# A minibinder against a Salinicoccus DinB-like protein

A tyrosine on a loop is the landmark of this site on the DinB-like domain-containing protein from Salinicoccus. In the starting model, both of the first two helices of a 92-residue minibinder leaned against it. Every structure and binding outcome described here came from computation, and none from experiment.

Target sequence: MAKETLLFQVKTSREWILETFDKVSVEDMTKIPEGFKNNIHWQLGHVAGMMELPTAALTDSKPDDGKRFQKYFGYGTSPDDFDDETPSIDEIKALLEGQVPRLEDITEESLDEDLPREFMGMTKRYEQLSFMIIHEALHAGKIQEMSKLIK

Starting binder: GITFEEAERMIARRMLRSIIRWLAEDPDARPNYEQMAGIVKLFLEAGEGREEAEEALRLAEARLASVDPGDVEQREELREAIADIRENLARH

Predicted starting complex, target first:
């Protein structure tokens, strides 16, 4: 029940995110639009890195490339700090494309597991996943507005 | 209505407060110190969150004083976060 609903929601939000790769050139992804502190490259990495947290937890694995994504795309970072080790658009796309297929194999049991501690009023893994879907949708809207400004 | 930046800051503020509470209440707490420092930086750059930043710094310093000297990884993460928070408090 909860699994089917959450999978529908994450597939929906992920479609919005992935449309970016069809609609925005790699060159335009590097531009910082007026009024913003980062670019679409950063936004996509941030979405991937943040969603990887519940994805790895629900699949009993470590976050794929988690430290690297936090270093370059975590809160408080910006494209000004990018270097040769920054995950590329292709690497970010691959991670984003792989997350939903991994989530399709989760169990209702893993969704009902407790978080290590109450966090932001959440206590369960399914609540963490649900919140990250909302977070992803916020960033999908932000990316759409950024893309209008960089054209 | 609110801007996307304001919405993102609302989320980040709740995250930071949860991290601070965890550190204050649980002597075994092991949050992501880099994330904590990054959120502090986000707020200080916006000209806000100084009280939360100072509390995060105080708690991180206290934790560093109590962490097992052999836990090299946690101690390095704490030192880096402390340095970053101090730098941003001084800068902003």
């Amino acid at each position: 029940m909860a699994k089917e609903t959450l999978l529908f929601q994450v597939k929906t939000s992920r479609e919005w995110i992935l449309e970016t790769f069809d609609k925005v050139s790699v060159e335009d992804m590097t531009k910082i639009p007026e009024g913003f502190k980062n670019n679409i490259h950063w936004q996509l990495g941030h979405v991937a890195g943040m969603m990887e947290l519940p994805t790895a937890a629900l699949t009993d694995s470590k976050p794929d490339d988690g430290k690297r994504f936090q270093k370059y795309f975590g809160y408080g970072t910006s494209p000004d700090d990018f270097d040769d080790e920054t995950p590329s658009i292709d690497e970010i796309k691959a991670l984003l494309e792989g997350q939903v297929p991994r989530l399709e194999d989760i169990t209702e049991e893993s969704l009902d597991e407790d978080l290590p501690r109450e966090f932001m009023g959440m206590t369960k893994r399914y609540e963490q996943l649900s919140f990250m879907i909302i977070h992803e949708a916020l960033h999908a809207g932000k990316i759409q507005e950024m893309s209008k400004l960089i054209k | 209505g609110i801007t996307f930046e304001e919405a993102e800051r609302m989320i980040a503020r709740r995250m930071l407060r949860s991290i601070i509470r965890w550190l204050a209440e649980d002597p075994d707490a092991r949050p992501n110190y880099e994330q904590m420092a990054g959120i502090v930086k986000l707020f200080l750059e916006a000209g806000e969150g100084r009280e939360e930043a100072e509390e995060a710094l105080r708690l991180a310093e206290a934790r560093l004083a109590s962490v097992d000297p052999g836990d090299v990884e946690q101690r390095e993460e704490l030192r880096e976060a402390i340095a970053d928070i101090r730098e941003n408090l001084a800068r902003h």

That tyrosine was the target's Tyr75. Binder helix 1 ran past it, from the target's Leu138 and Lys142 at one end to its Arg117–Met120 loop at the other. Each variant carried mutations in the binder and was compared with the incumbent, the best design up to that point.

## Helix 1 and the target face around Lys142

The first variant, p.Phe4Leu, p.Glu8Arg, p.Trp22Phe and p.Gly38Pro, was predicted to impair binding severely. It could not be placed reliably on the target. Originally, binder Phe4 had covered the target's Leu138, Gly141, Lys142 and Glu145, Glu8 had paired with Lys142, and Trp22 had rested on Arg117. Smaller side chains, a reversed charge and a proline within helix 2 were all plausible causes.

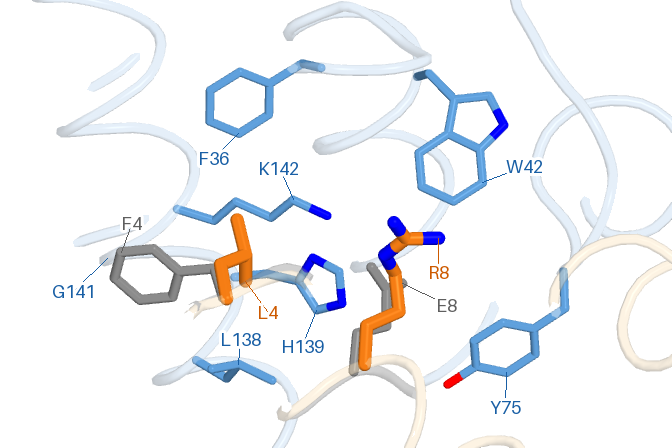
Binder p.Glu8Arg and p.Phe4Leu, laid onto the earlier pose near target Tyr75, Leu138 and Lys142, with old side chains gray, new ones orange and target residues blue. In every panel, a dashed line is a polar contact in that particular model; a bond that most other predictions lack is treated as absent in the text.

Computed binding also fell steeply with p.Glu8His, p.Ile11Asp, p.Arg14Leu and p.Ile39Leu, and again no dependable pose emerged. Binder Ile11 had lain against the target's Phe131, Arg14 against Met120 and Ile39 against Tyr75. An aspartate is a poor partner for a phenyl ring, and histidine would probably not replace the Glu8 salt bridge, but neither effect was isolated.

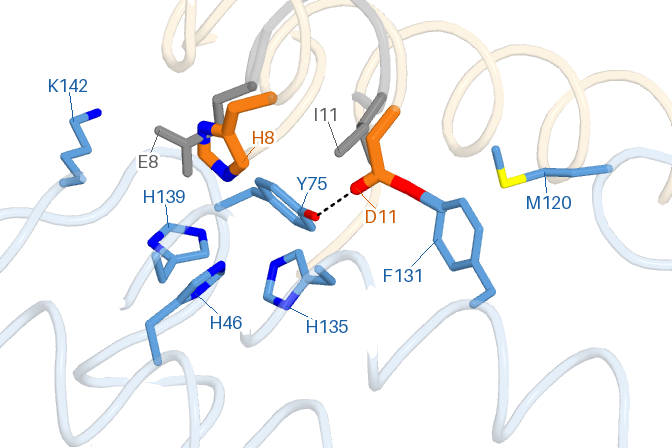
Binder p.Glu8His and p.Ile11Asp, with target Tyr75, Phe131, His139 and Lys142.

The combination of p.Phe4Met, p.Ile19Thr, p.Glu25Gln and p.Glu45Arg underperformed in silico. Binder Met4 kept most of the phenylalanine's partners but missed the target's Glu145, and Thr19 gave up a slight touch on Phe119. Farther away, binder Lys41 lost its hydrogen bond to the target's Gly76 backbone, and Glu73 its salt bridge with Lys67. The cost may have been spread across the interface.

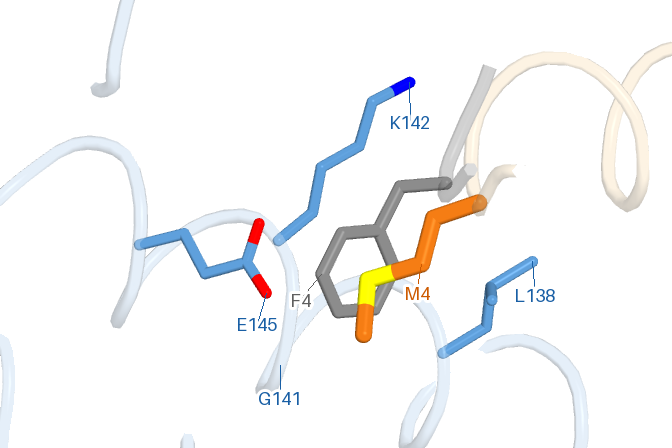
Binder p.Phe4Met, with target Leu138, Gly141, Lys142 and Glu145.

## The Phe119 loop and the Lys67–Lys71 edge

Together, p.Ile19Phe and p.Glu55Ala were predicted to improve binding, and this variant became the incumbent. Where isoleucine had only grazed the target's Phe119, binder Phe19 packed against it. Binder Trp22 now also met Phe119 and hydrogen-bonded to the Glu118 backbone, while Asp26 formed a salt bridge with Arg117. Some packing by binder Phe4 and Lys41 was lost. Position 55 made no lasting target contact, so the new aromatic cluster was the likelier explanation, though the mutations were not separated.

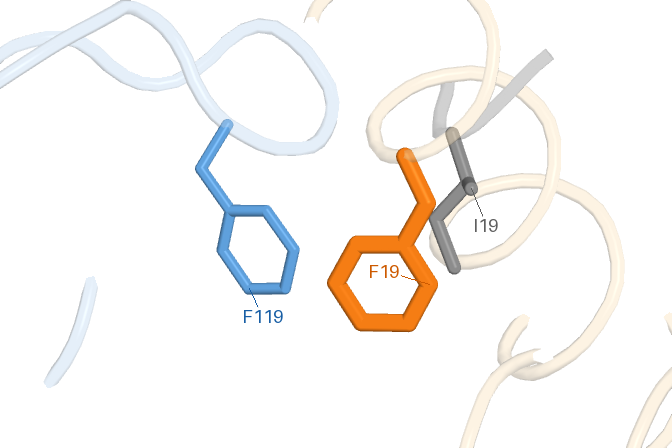
Binder p.Ile19Phe, with target Phe119.

With p.Glu34Met and p.Ala37Gly, computed binding stayed about level, and the incumbent was kept. Binder Met34 lay along the target's Gln70 and Lys71, where glutamate had packed on Lys71 alone. Position 37 stayed clear of the target. The broader contact brought no evident benefit.

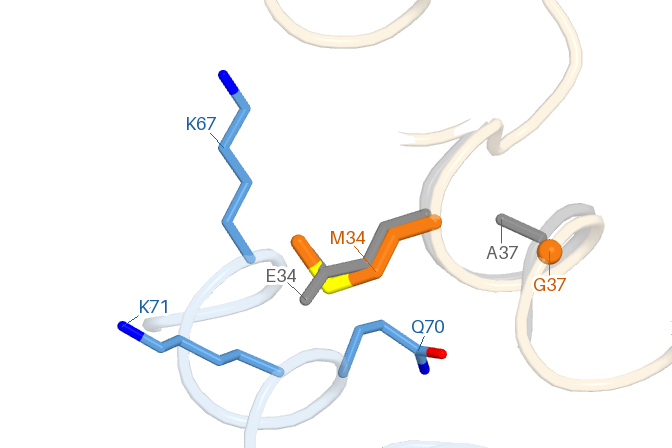
Binder p.Glu34Met and p.Ala37Gly, with target Lys67, Gln70 and Lys71.

Introducing p.Phe19Ser and p.Glu77Ile sent computed binding sharply down. Binder Ser19 no longer reached the target's Phe119, and the recently gained Trp22 and Asp26 interactions disappeared too, suggesting that the ring had supported its neighbors. Binder Ile77, however, also forfeited a salt bridge with the target's Lys67, so both losses may have counted.

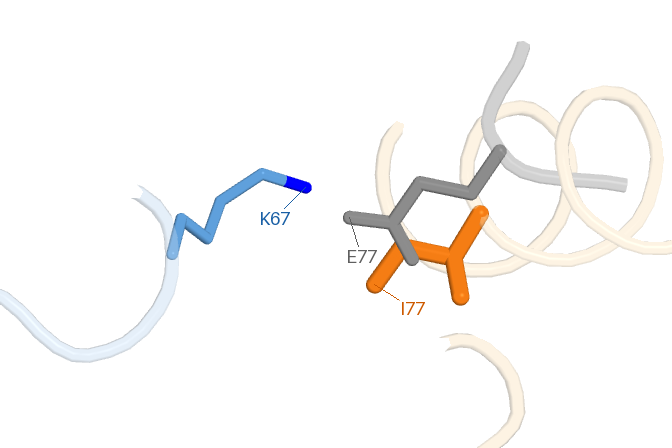
Binder p.Glu77Ile, with target Lys67.

The pair p.Arg21Leu and p.Ala29Gly underperformed badly in silico. Binder position 21 merely exchanged a faint contact with the target's Glu118 for one with Arg117, but Gly29 lost alanine's packing on Arg117. The Trp22 hydrogen bond and Asp26 salt bridge went as well, despite a new pairing of binder Glu25 with Arg117. Glycine may have loosened the binder loop, and leucine removed a positive charge near Glu118.

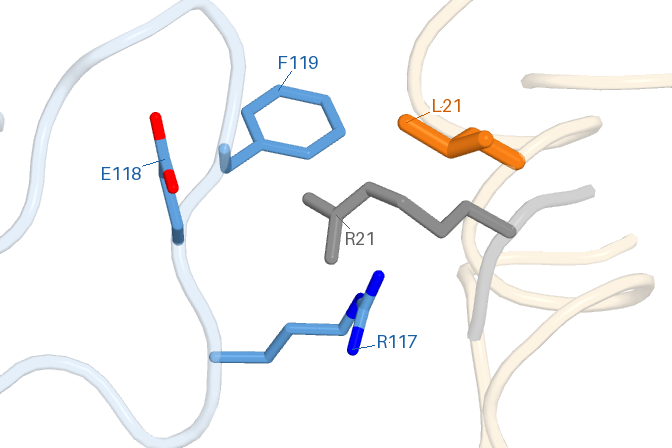
Binder p.Arg21Leu, with target Arg117, Glu118 and Phe119.

A variant carrying p.Ile11Leu, p.Met15His, p.Phe19Tyr and p.Gln35Glu was predicted to impair binding. Binder Met15 had spanned the target's Met50, Tyr75, Phe119 and Met120, whereas the more polar, less pliable histidine kept only the latter two. Binder Tyr19, Ser18 and Trp22 all came off Phe119, and Glu35 traded a hydrogen bond to the target's Gln70 for packing on Tyr75. Leu11 added contact with the target's His135, but the hydrophobic center seemed poorly filled overall.

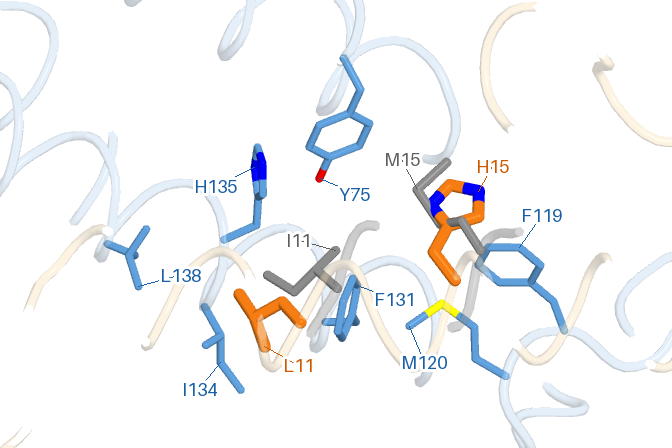
Binder p.Met15His and p.Ile11Leu, with target Tyr75, Phe119, Met120, Phe131 and His135.

## The histidine cluster and the flanking loops

Computed binding went down with p.Glu8Lys and p.Asn32Val. In the incumbent, binder Glu8 hydrogen-bonded to the target's His139. Lysine was modelled with a wider network, bonding to His46, Tyr75, His135 and His139, while position 32 brushed the target's Gln70 before and after. The extra bonds did not explain the result. Perhaps a positive charge was costly to bury among histidines and near the target's Lys142.

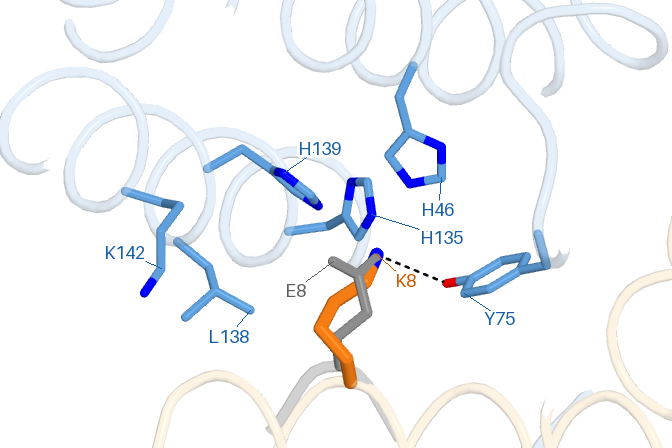
Binder p.Glu8Lys, with target His46, Tyr75, His135, His139 and Lys142.

The variant with p.Phe19Tyr and p.Ala29Met performed much like the incumbent in silico and was not adopted. This time binder Tyr19 stayed on the target's Phe119, and Met29 kept Arg117 while reaching Pro116. Tyrosine could therefore serve at position 19, which made its companions the likelier culprits in the earlier variant containing it.

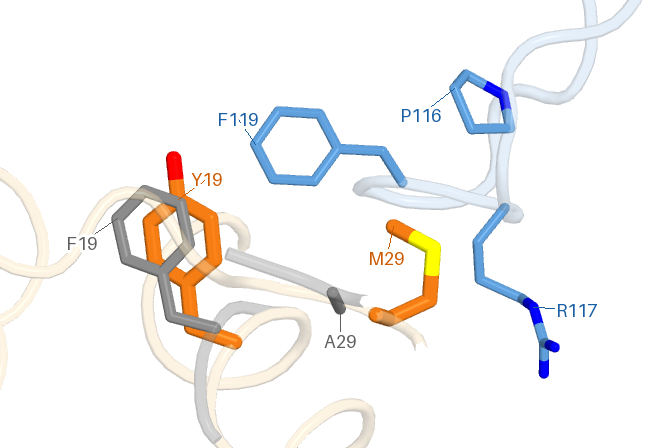
Binder p.Ala29Met and p.Phe19Tyr, with target Pro116, Arg117 and Phe119.

Combining p.Glu8Arg with p.Asp28Tyr was predicted to impair binding greatly. Binder Arg8 lost the hydrogen bond to the target's His139 and only skimmed Trp42 and Tyr75. Tyr28 gave up no more than a marginal contact with the target's Arg117. A bulky cation seemed ill suited to the space glutamate had occupied.

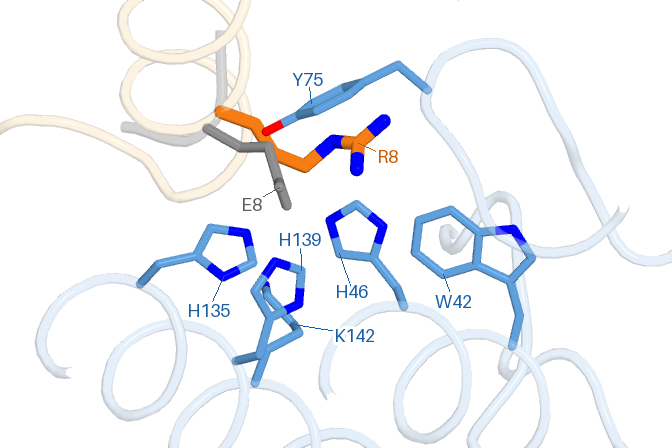
Binder p.Glu8Arg, with target Trp42, Tyr75, His139 and Lys142.

A large drop in computed binding followed p.Arg14Ala and p.Lys41Arg. Binder Arg41 failed to reproduce lysine's hydrogen bond to the target's Gly76 backbone. Ala14 still touched the target's Met120 and added Phe119, but binder Met15 left Met120, and Ser18 lost both its Phe119 packing and its bond to the Met120 backbone. Helix 1 may have resettled once the long arginine was gone.

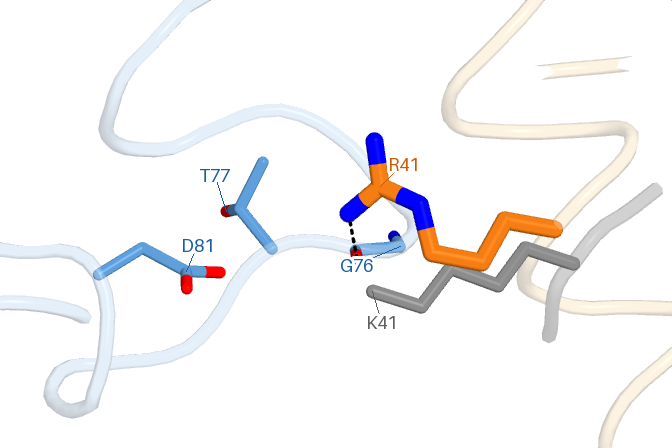
Binder p.Lys41Arg, with target Gly76, Thr77 and Asp81.

## The Phe131 patch and Arg117

The conservative pair p.Ile11Val and p.Arg21Lys left computed binding essentially unchanged, so the incumbent stood. Binder Val11 still packed on the target's Phe131, and Lys21 made a salt bridge with Glu118, which arginine had scarcely reached. Keeping a branched hydrophobe and a positive charge was apparently enough.

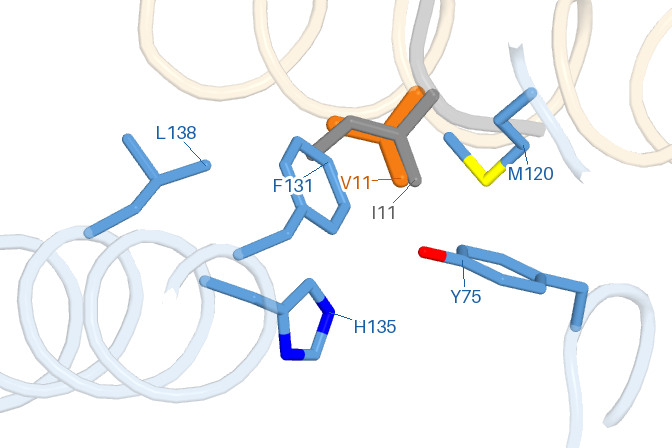
Binder p.Ile11Val, with target Met120, Phe131 and His135.

The set p.Ile11Met, p.Arg21Met, p.Asp26Glu and p.Ala29Asn underperformed by a wide margin in silico. Binder Met11 extended from the target's Phe131 to His135 and Leu138, and Asn29 added a hydrogen bond to Arg117. Against that, binder Glu26 lost the salt bridge with Arg117, and Met21 offered Glu118 no countercharge. Those electrostatic losses may have outweighed the gains, with even aspartate and glutamate behaving differently here.

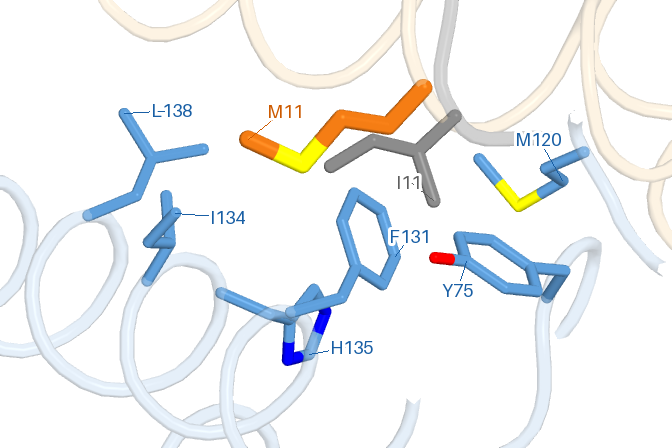
Binder p.Ile11Met, with target Phe131, His135 and Leu138.

## Helix 2 and the surroundings of Tyr75

No appreciable shift in computed binding came from p.Asp28Tyr and p.Glu34Ser, and neither was retained. Binder Ser34 gave up the target's Lys71 and Gln35 lost its hydrogen bond to Gln70, suggesting a forgiving edge. Tyr28, like aspartate, just grazed the target's Arg117. Its tolerance here pointed to Arg8 as the main liability when the two had been combined.

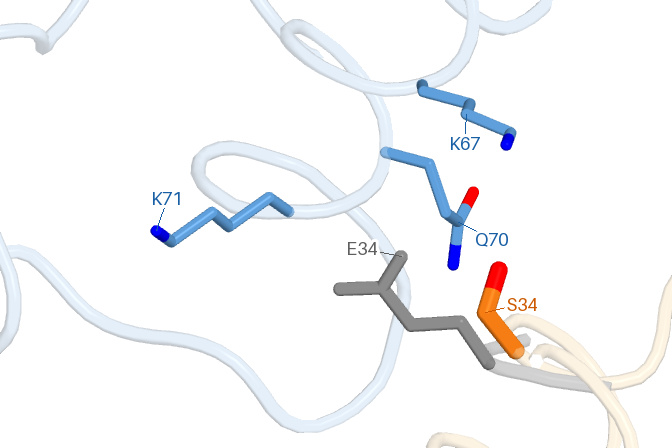
Binder p.Glu34Ser, with target Lys67, Gln70 and Lys71.

A variant joining p.Glu34Met, p.Ala37Gly, p.Phe43Leu and p.Leu44Met outperformed the incumbent in silico and replaced it. Binder Met34 again packed on the target's Gln70 and Lys71, and Lys41 regained its packing on Gly76. Since the first two mutations had been neutral as a pair, the difference lay in adding Leu43 and Met44. Neither made steady contact with the target, so they may have acted by adjusting how helix 2 sat within the binder.

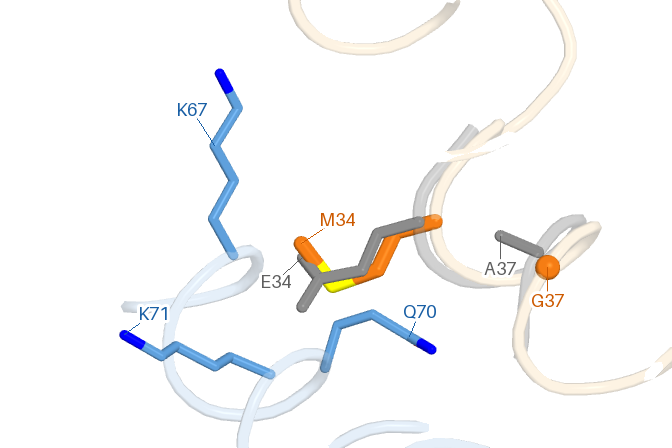
Binder p.Glu34Met and p.Ala37Gly, with target Lys67, Gln70 and Lys71.

With p.Glu8Trp and p.Leu42His, computed binding went far down, and the complex had no reliable model. Binder Glu8 had been engaging the target's Tyr75, His139 and Lys142, while Leu42 packed on Tyr75. Tryptophan probably crowded a polar site, and histidine would have offered the tyrosine a less hydrophobic surface.

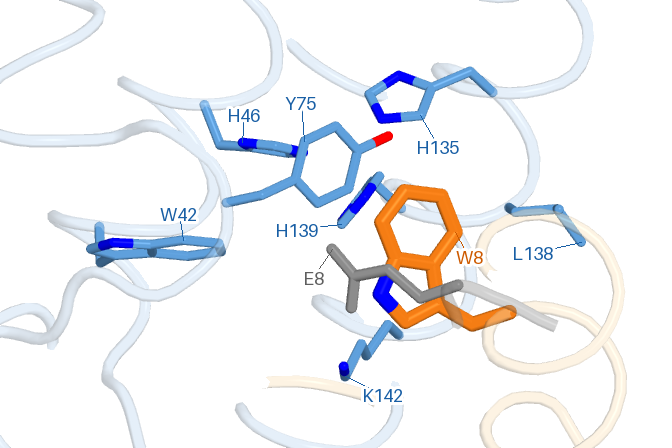
Binder p.Glu8Trp, with target Trp42, Tyr75, His139 and Lys142.

## The assembled interface

The best design overall carried p.Ile19Phe, p.Glu34Met, p.Ala37Gly, p.Phe43Leu, p.Leu44Met and p.Glu55Ala. It far outperformed the starting binder in silico, and its interface was modelled with confidence.

Final binder: GITFEEAERMIARRMLRSFIRWLAEDPDARPNYMQMGGIVKLLMEAGEGREEAEAALRLAEARLASVDPGDVEQREELREAIADIRENLARH

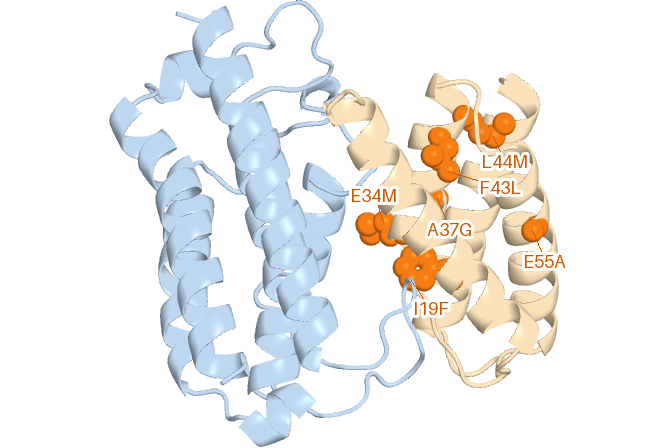
The final complex, with the target pale blue, the binder pale orange and side chains that differ from the start as orange spheres.

## What the target wants from a binder

The predictions favored a hydrophobic stripe along binder helix 1: Phe4 on the target's Leu138, isoleucine or valine at position 11 on Phe131, and Met15 between Met50, Tyr75, Phe119 and Met120. An aromatic ring at binder position 19, beside Trp22, suited the target's Phe119. From helix 2, binder Ile39 and Leu42 helped enclose Tyr75.

Around that core, the models favored well-placed polar partners. Binder Glu8 served the target's His139 and Lys142, Asp26 paired with Arg117, and Glu73 and Glu77 met Lys67. Binder Ser18, Trp22 and Lys41 bonded to the backbone of target loops. Arg14 and a positive charge at position 21 appeared worth keeping, as did Leu43 and Met44 away from the interface, while binder positions 28 and 34 tolerated change.

Although mutations always came in groups, the predictions argued most consistently against replacing binder Glu8 with a basic or aromatic side chain. They also disfavored variants with polar residues at binder positions 11, 15 or 42, a small one at 19, or glycine at 29. Added contacts were a poor guide to predicted binding when existing charge pairs and backbone hydrogen bonds were lost along the way.